The site on this DUF2846 domain-containing protein from Frateuria aurantia mixes greasy and polar chemistry. Leucine and phenylalanine share a loop with serines and an aspartate, while nearby strands carry both positive and negative charges. A binder has to cover the hydrophobic patches without stranding the polar groups.

The target: MIKQALMASAVLGLAACAQPAQHTYVHDAVSSRLFLYQPSSDGSAVLDVVRANGLFGGGCATELKIDGRVVAQFQQGERASFHLVPGSHRLEARHFGACKAGSVSLTAELDAGRHPTLAIGSHGESLGWVPAGQS

The starting nanobody: QVQLVESGGGLVRPGGSLRLSCAASGSISSFYSTGWYRQAPGKQRELVARIFDDGFTHYADSVKGRFTISRDNAKNAVYLQMNSLKPEDTAVYYCNAISSDDDFQLYWGQGTQVTVSS

Co-folded model of the target and the binder:
Amino acid sequence: MIKQALMASAVLGLAACAQPAQHTYVHDAVSSRLFLYQPSSDGSAVLDVVRANGLFGGGCATELKIDGRVVAQFQQGERASFHLVPGSHRLEARHFGACKAGSVSLTAELDAGRHPTLAIGSHGESLGWVPAGQS
Amino acid sequence: QVQLVESGGGLVRPGGSLRLSCAASGSISSFYSTGWYRQAPGKQRELVARIFDDGFTHYADSVKGRFTISRDNAKNAVYLQMNSLKPEDTAVYYCNAISSDDDFQLYWGQGTQVTVSS
Repeated sequence: MIKQALMASAVLGLAACAQPAQHTYVHDAVSSRLFLYQPSSDGSAVLDVVRANGLFGGGCATELKIDGRVVAQFQQGERASFHLVPGSHRLEARHFGACKAGSVSLTAELDAGRHPTLAIGSHGESLGWVPAGQS
Repeated sequence: QVQLVESGGGLVRPGGSLRLSCAASGSISSFYSTGWYRQAPGKQRELVARIFDDGFTHYADSVKGRFTISRDNAKNAVYLQMNSLKPEDTAVYYCNAISSDDDFQLYWGQGTQVTVSS
């Protein structure tokens, strides 16, 4: 009476491994590479930032700028939070090192009490919002 | 090539003051920003204060109103004036700089001990 449950378990295992590992292997950025907007009573809008994991691109750093100032350097799989005044902010990721040099930017409206997550591509090539409900 | 050397640490009683200095072997005018970090035993290194090349400053909440970061281009140094010191300020303090040159190189000093104790 050995069910094909073992075969079904193997299939479930494959299905479970099909999800991207980006969110399962994310850790706090090294604090020595966080330069600005660390917790502050003046910054009631919280921006969460994560740089995705990926193949190739572990040899390049991504510099995050907020309103023209360098606030952090991210390695792949790192996350950090930035505490900003509510309102409009220009966000820019600049990548360099082993990656092709370049930058991407967007403007965000940040509100107190919301913690949106900005994703930087694994090579620093993109900025995008993580959909609500993924945390 | 660029070296940062901290000085001014020591033992001080609660409520006392210290002034940390960060001297560079090259010109500090070539830095995009300079900051002070601290690391207490068993804790992660944390940002205390940072000053940018345009004079903009940032402080951790735990030190606002008590610590002041400043630059002196003529003396080629960055300072951290620490007033109203508390035992929880006890840590090794590290100077950090970000180069304004390409690649945004990070430089670190070796640290200076600050101990606030009765």

Every structure and binding outcome here is a computed prediction, with nothing measured. Numbering runs sequentially along each chain, without an antibody scheme. Substitutions are always in the binder, and each mutant is compared with its parent, the best design so far.

## Asp54 in CDR2

The first mutant changes aspartate 54 to asparagine, where the aspartate forms a salt bridge with the target's Arg69. It ranks far lower, with no reliable binding pose. Asparagine keeps the shape but drops the charge, so the charge probably matters.

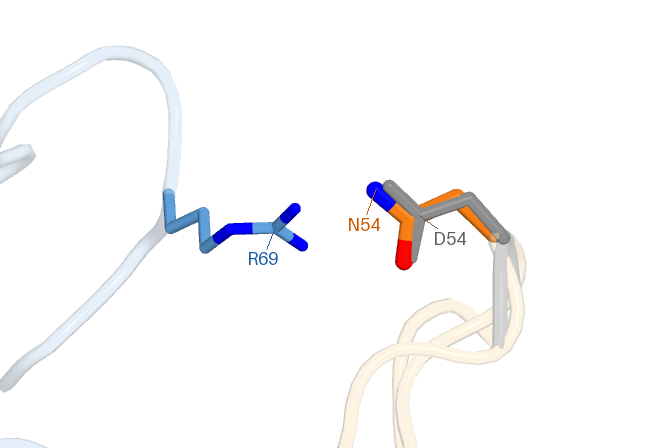
Aspartate 54 to asparagine, overlaid on the parent's pose near target Arg69, with the old side chain gray, the new one orange and the target blue. Each close-up shows one of several predicted models, with close polar atoms joined by dashes; only those that persist from model to model count as bonds in the text.

## Arg50 and Leu106

Next come arginine 50 to tyrosine in CDR2 and leucine 106 to glutamate in CDR3. Both original residues lie against the target's Phe35, and the arginine also hydrogen-bonds to its backbone. The pair is a far poorer predicted binder, and its placement is uncertain. Either substitution could disrupt the surroundings of that ring.

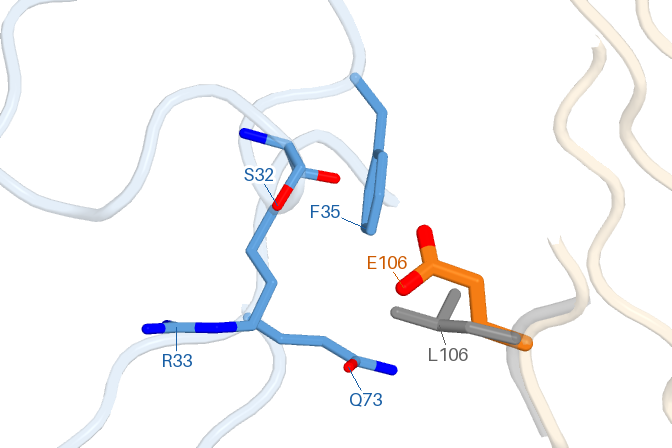
Leucine 106 to glutamate, overlaid on the parent's pose near target Ser32, Arg33, Phe35 and Gln73.

## Tyr32 and Phe56

This mutant combines tyrosine 32 to aspartate in CDR1 with phenylalanine 56 to isoleucine in CDR2. The tyrosine touches target Val70 and hydrogen-bonds to its backbone, while the phenylalanine covers target Leu36 and Arg69. The result scores below the parent. Aspartate only grazes Val70, and isoleucine keeps Arg69 but loses Leu36, so either may be too short.

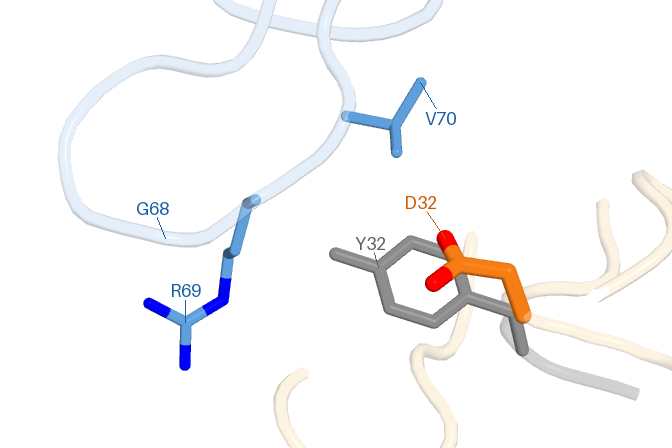
Tyrosine 32 to aspartate, with target Gly68, Arg69 and Val70.

## His58 in CDR2

Changing histidine 58 to tyrosine replaces a ring resting on the target's Leu36 and Tyr37. The mutant is predicted to bind more tightly and becomes the parent. Tyrosine retains Leu36 and hydrogen-bonds to the backbone of target Gln38, suggesting that a longer ring with a polar tip suits this loop.

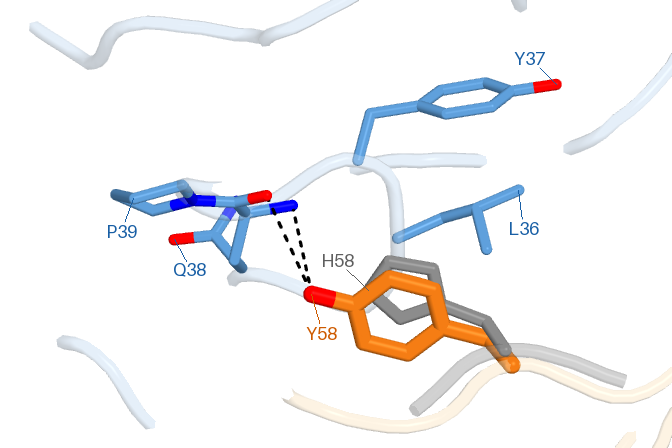
Histidine 58 to tyrosine, with target Leu36, Tyr37, Gln38 and Pro39.

## Tyr32 and Ser100

Here tyrosine 32 to glutamate, at the contact with target Val70, accompanies serine 100 to lysine, at a CDR3 position with no lasting target contact. The mutant ranks higher, and both are carried forward. Glutamate preserves the packing and backbone hydrogen bond at Val70, while lysine makes no stable contact. The contacts don't explain the gain, and neither substitution can be credited alone.

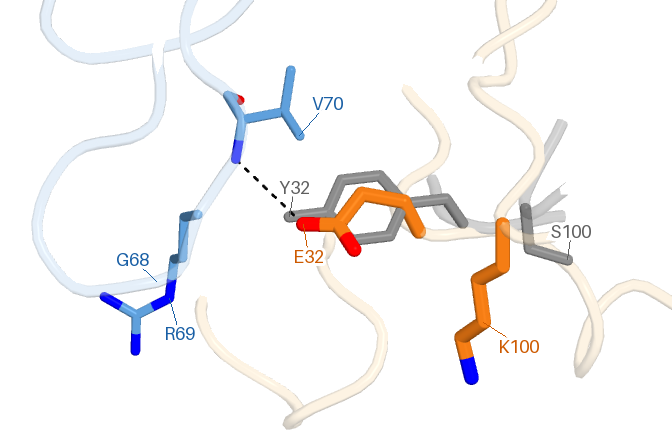
Tyrosine 32 to glutamate and serine 100 to lysine, with target Gly68, Arg69 and Val70.

## Phe56 in CDR2

With phenylalanine 56 to leucine, the ring covering target Leu36 and Arg69 gives way to a branched chain. Predicted binding is weaker. Leucine reaches both residues, but the binder's Arg50 loses its backbone hydrogen bond to target Phe35, as it also does in the mutant with isoleucine here. A broad ring may help seat this part of the binder.

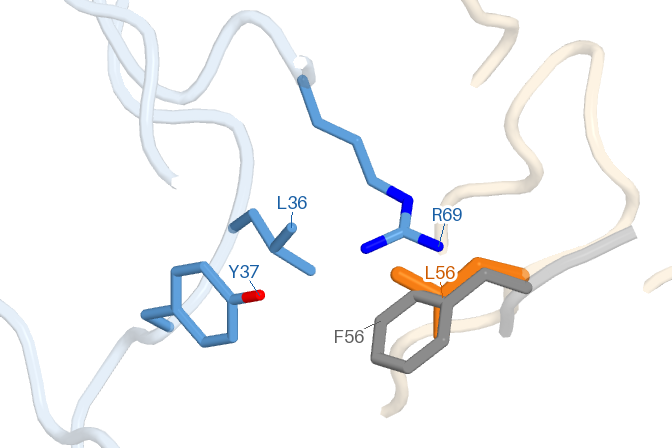
Phenylalanine 56 to leucine, with target Leu36, Tyr37 and Arg69.

## Asn96 in CDR3

The substitution asparagine 96 to phenylalanine enlarges a residue that only brushes the target's Phe35. It scores far below the parent and yields no dependable pose. There may be no room for another ring here.

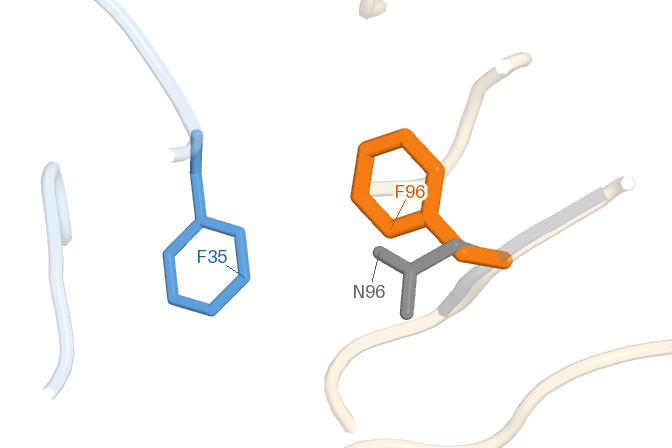
Asparagine 96 to phenylalanine, overlaid on the parent's pose near target Phe35.

## Arg50 in CDR2

Changing arginine 50 to valine shortens the side chain that lies along target Phe35 and bonds to its backbone. This is a poorer predicted binder. Valine makes only glancing contact with target Phe35 and Leu36, and probably lacks both the reach and the hydrogen-bond donor needed.

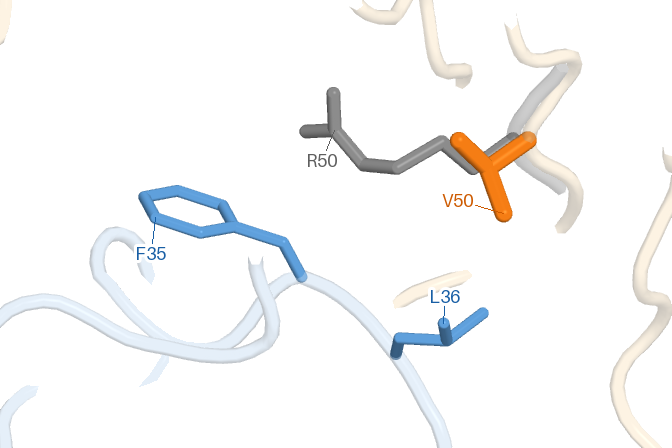
Arginine 50 to valine, with target Phe35 and Leu36.

## Asp103 in CDR3

The next substitution is aspartate 103 to leucine, where the aspartate skims target Phe96 and Gly97. The mutant ranks about level with the parent, which stays. Leucine settles against Phe96, and the binder's Asp102 gains a salt bridge with target Arg94, but these additions bring no clear benefit.

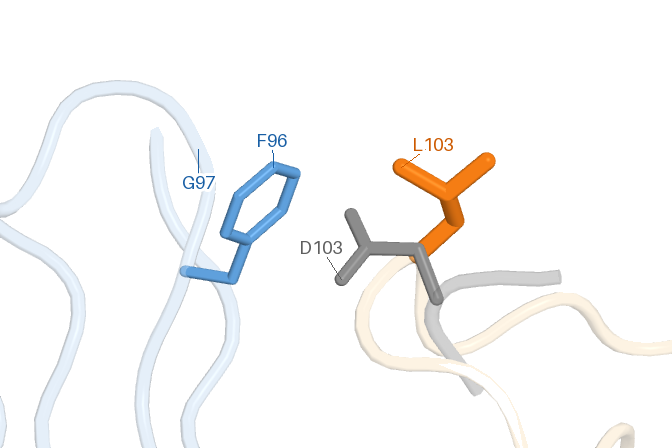
Aspartate 103 to leucine, with target Phe96 and Gly97.

## Glu32 and Asp103

This mutant pairs glutamate 32 to tryptophan with aspartate 103 to tryptophan. The glutamate contacts target Val70 and bonds to its backbone, while the aspartate lightly touches target Phe96 and Gly97. Together they rank lower. The new rings cover those same residues, but the Val70 hydrogen bond disappears. That loss or the added bulk at either position could be responsible.

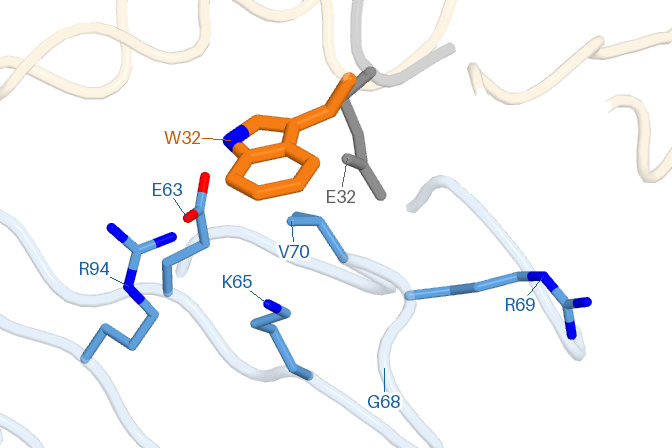
Glutamate 32 to tryptophan, with target Glu63, Lys65, Gly68, Arg69, Val70 and Arg94.

## Phe104 in CDR3

In phenylalanine 104 to serine, the original ring lies against target Glu63, Arg94 and Phe96, and its backbone bonds to target Gln73. The mutant is a better predicted binder and takes over as parent.

Serine keeps the backbone bond and adds hydrogen bonds to Glu63 and Arg94, which likely prefer a hydroxyl to a nonpolar ring. The backbone of the binder's Asp102 also bonds to Arg94, although its Glu32 loses the hydrogen bond to target Val70.

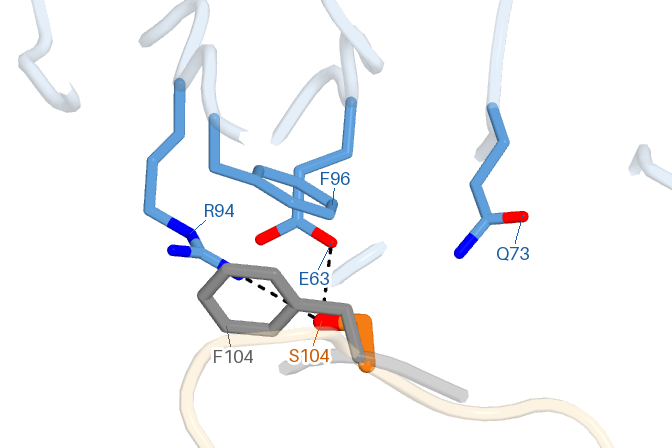
Phenylalanine 104 to serine, with target Glu63, Gln73, Arg94 and Phe96.

## Asn96 revisited

Now asparagine 96 to tyrosine puts a hydroxyl-bearing ring where asparagine grazes target Phe35. The mutant ranks far lower, and no trustworthy pose emerges. Phenylalanine fares similarly, which points to bulk as the likely problem.

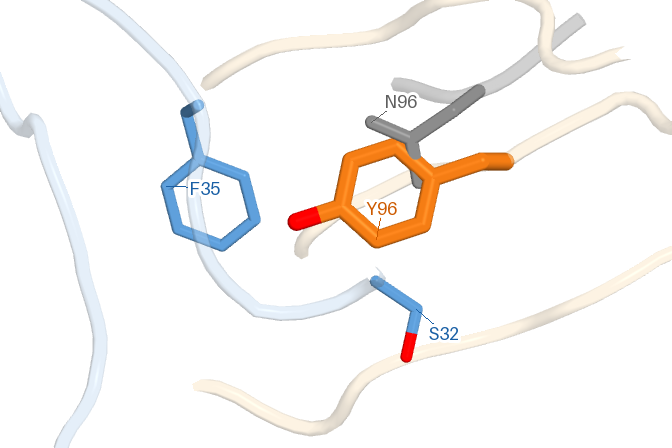
Asparagine 96 to tyrosine, with target Ser32 and Phe35.

## Phe52 in CDR2

Changing phenylalanine 52 to isoleucine replaces another ring that sits against target Leu36 and Arg69. Predicted binding is essentially unchanged, and the parent is kept. Isoleucine maintains both contacts, so a hydrophobic side chain appears sufficient here, unlike at binder position 56.

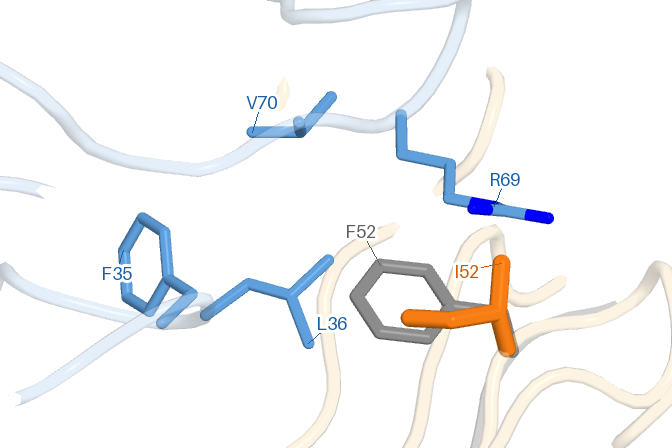
Phenylalanine 52 to isoleucine, with target Phe35, Leu36, Arg69 and Val70.

## Arg50 revisited

This time arginine 50 to tyrosine comes alone, replacing the residue that flanks target Phe35 and bonds to its backbone. It is predicted to bind far more weakly, without a convincing pose. Neither a rigid ring nor a short valine seems able to match arginine's flexible reach and donor tip. This substitution could account for the earlier double mutant's result, leaving the effect of glutamate at binder position 106 unknown.

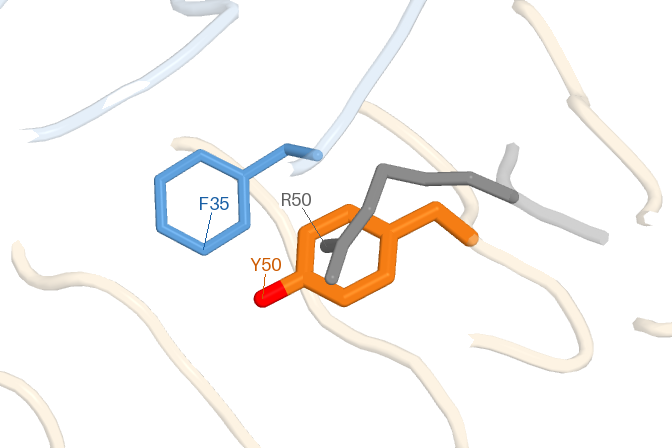
Arginine 50 to tyrosine, with target Phe35.

## Asp54 revisited

With aspartate 54 to glycine, the side chain that pairs with target Arg69 is removed entirely. The mutant scores below the parent. Glycine holds no lasting contact, again suggesting that the salt bridge matters. The contacts don't explain why asparagine, in an earlier parent, costs more.

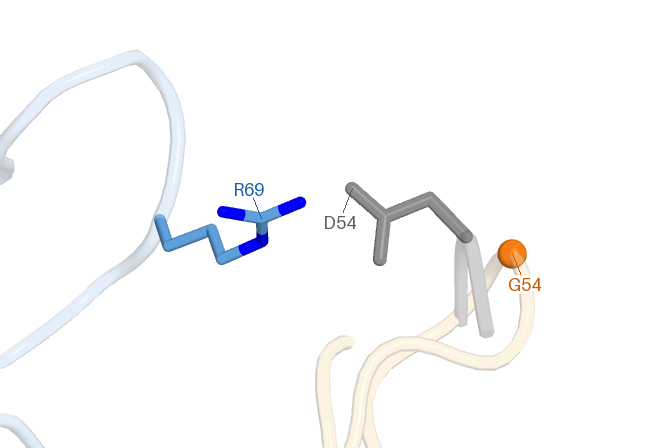
Aspartate 54 to glycine, with target Arg69.

## Tyr58 in CDR2

The substitution tyrosine 58 to leucine alters a residue that now rests on target Leu36 and Gln38. It is a far poorer predicted binder. Leucine keeps only Leu36, and hydrogen bonds are lost from binder Arg50 to target Phe35 and from binder Asp61 to target Ser40. A polar ring, tyrosine more than histidine, probably steadies the binder along this loop.

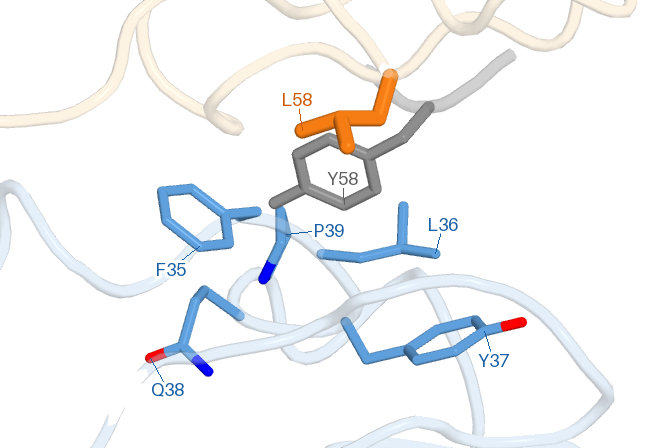
Tyrosine 58 to leucine, with target Phe35, Leu36, Tyr37, Gln38 and Pro39.

## Asp102 in CDR3

Changing aspartate 102 to lysine reverses the charge of a residue whose backbone bonds to target Arg94. The mutant scores about the same, and the parent stays. The bond survives, presumably because it doesn't depend on the side chain.

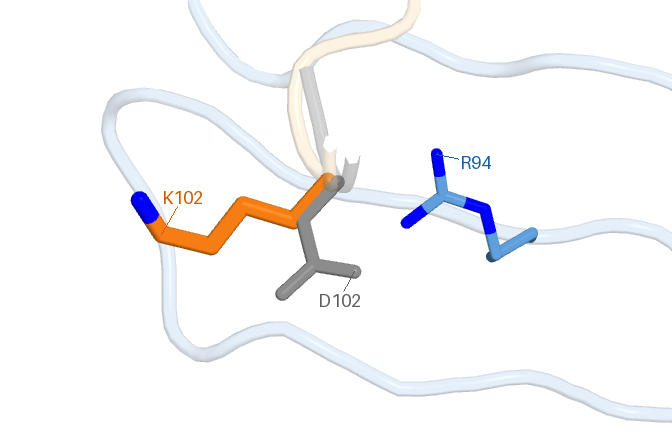
Aspartate 102 to lysine, with target Arg94.

## What the target asks of a binder

The best design carries tyrosine 32 to glutamate, histidine 58 to tyrosine, serine 100 to lysine and phenylalanine 104 to serine. It ranks far higher than the start, with a confidently predicted interface.

Its sequence: QVQLVESGGGLVRPGGSLRLSCAASGSISSFESTGWYRQAPGKQRELVARIFDDGFTYYADSVKGRFTISRDNAKNAVYLQMNSLKPEDTAVYYCNAISKDDDSQLYWGQGTQVTVSS

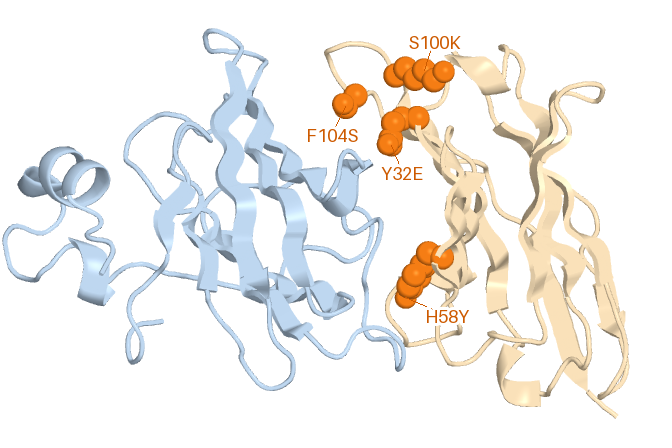
The final complex, with the target pale blue, the binder pale orange and the side chains that differ from the start as orange spheres.

Along the target's loop from Phe35 to Gln38, the predictions favor arginine at binder position 50, phenylalanine at 56, tyrosine at 58 and a hydrophobic residue at 52. On the strands, they favor aspartate at binder position 54 facing target Arg69, and a small hydroxyl at 104 for target Glu63 and Arg94.

The binder's Leu47, Ile98 and Leu106 also surround target Phe35, and its Asp61 and Lys64 make polar contacts from target Ser40 to Asp42, though none is tested alone. Binder positions 102 and 103 appear more tolerant, and the glutamate at 32 and lysine at 100 are supported only as a pair.

The predictions argue against placing an aromatic ring at binder position 96, replacing the arginine at 50, removing the charge at 54, or trading the rings at 56 and 58 for leucine.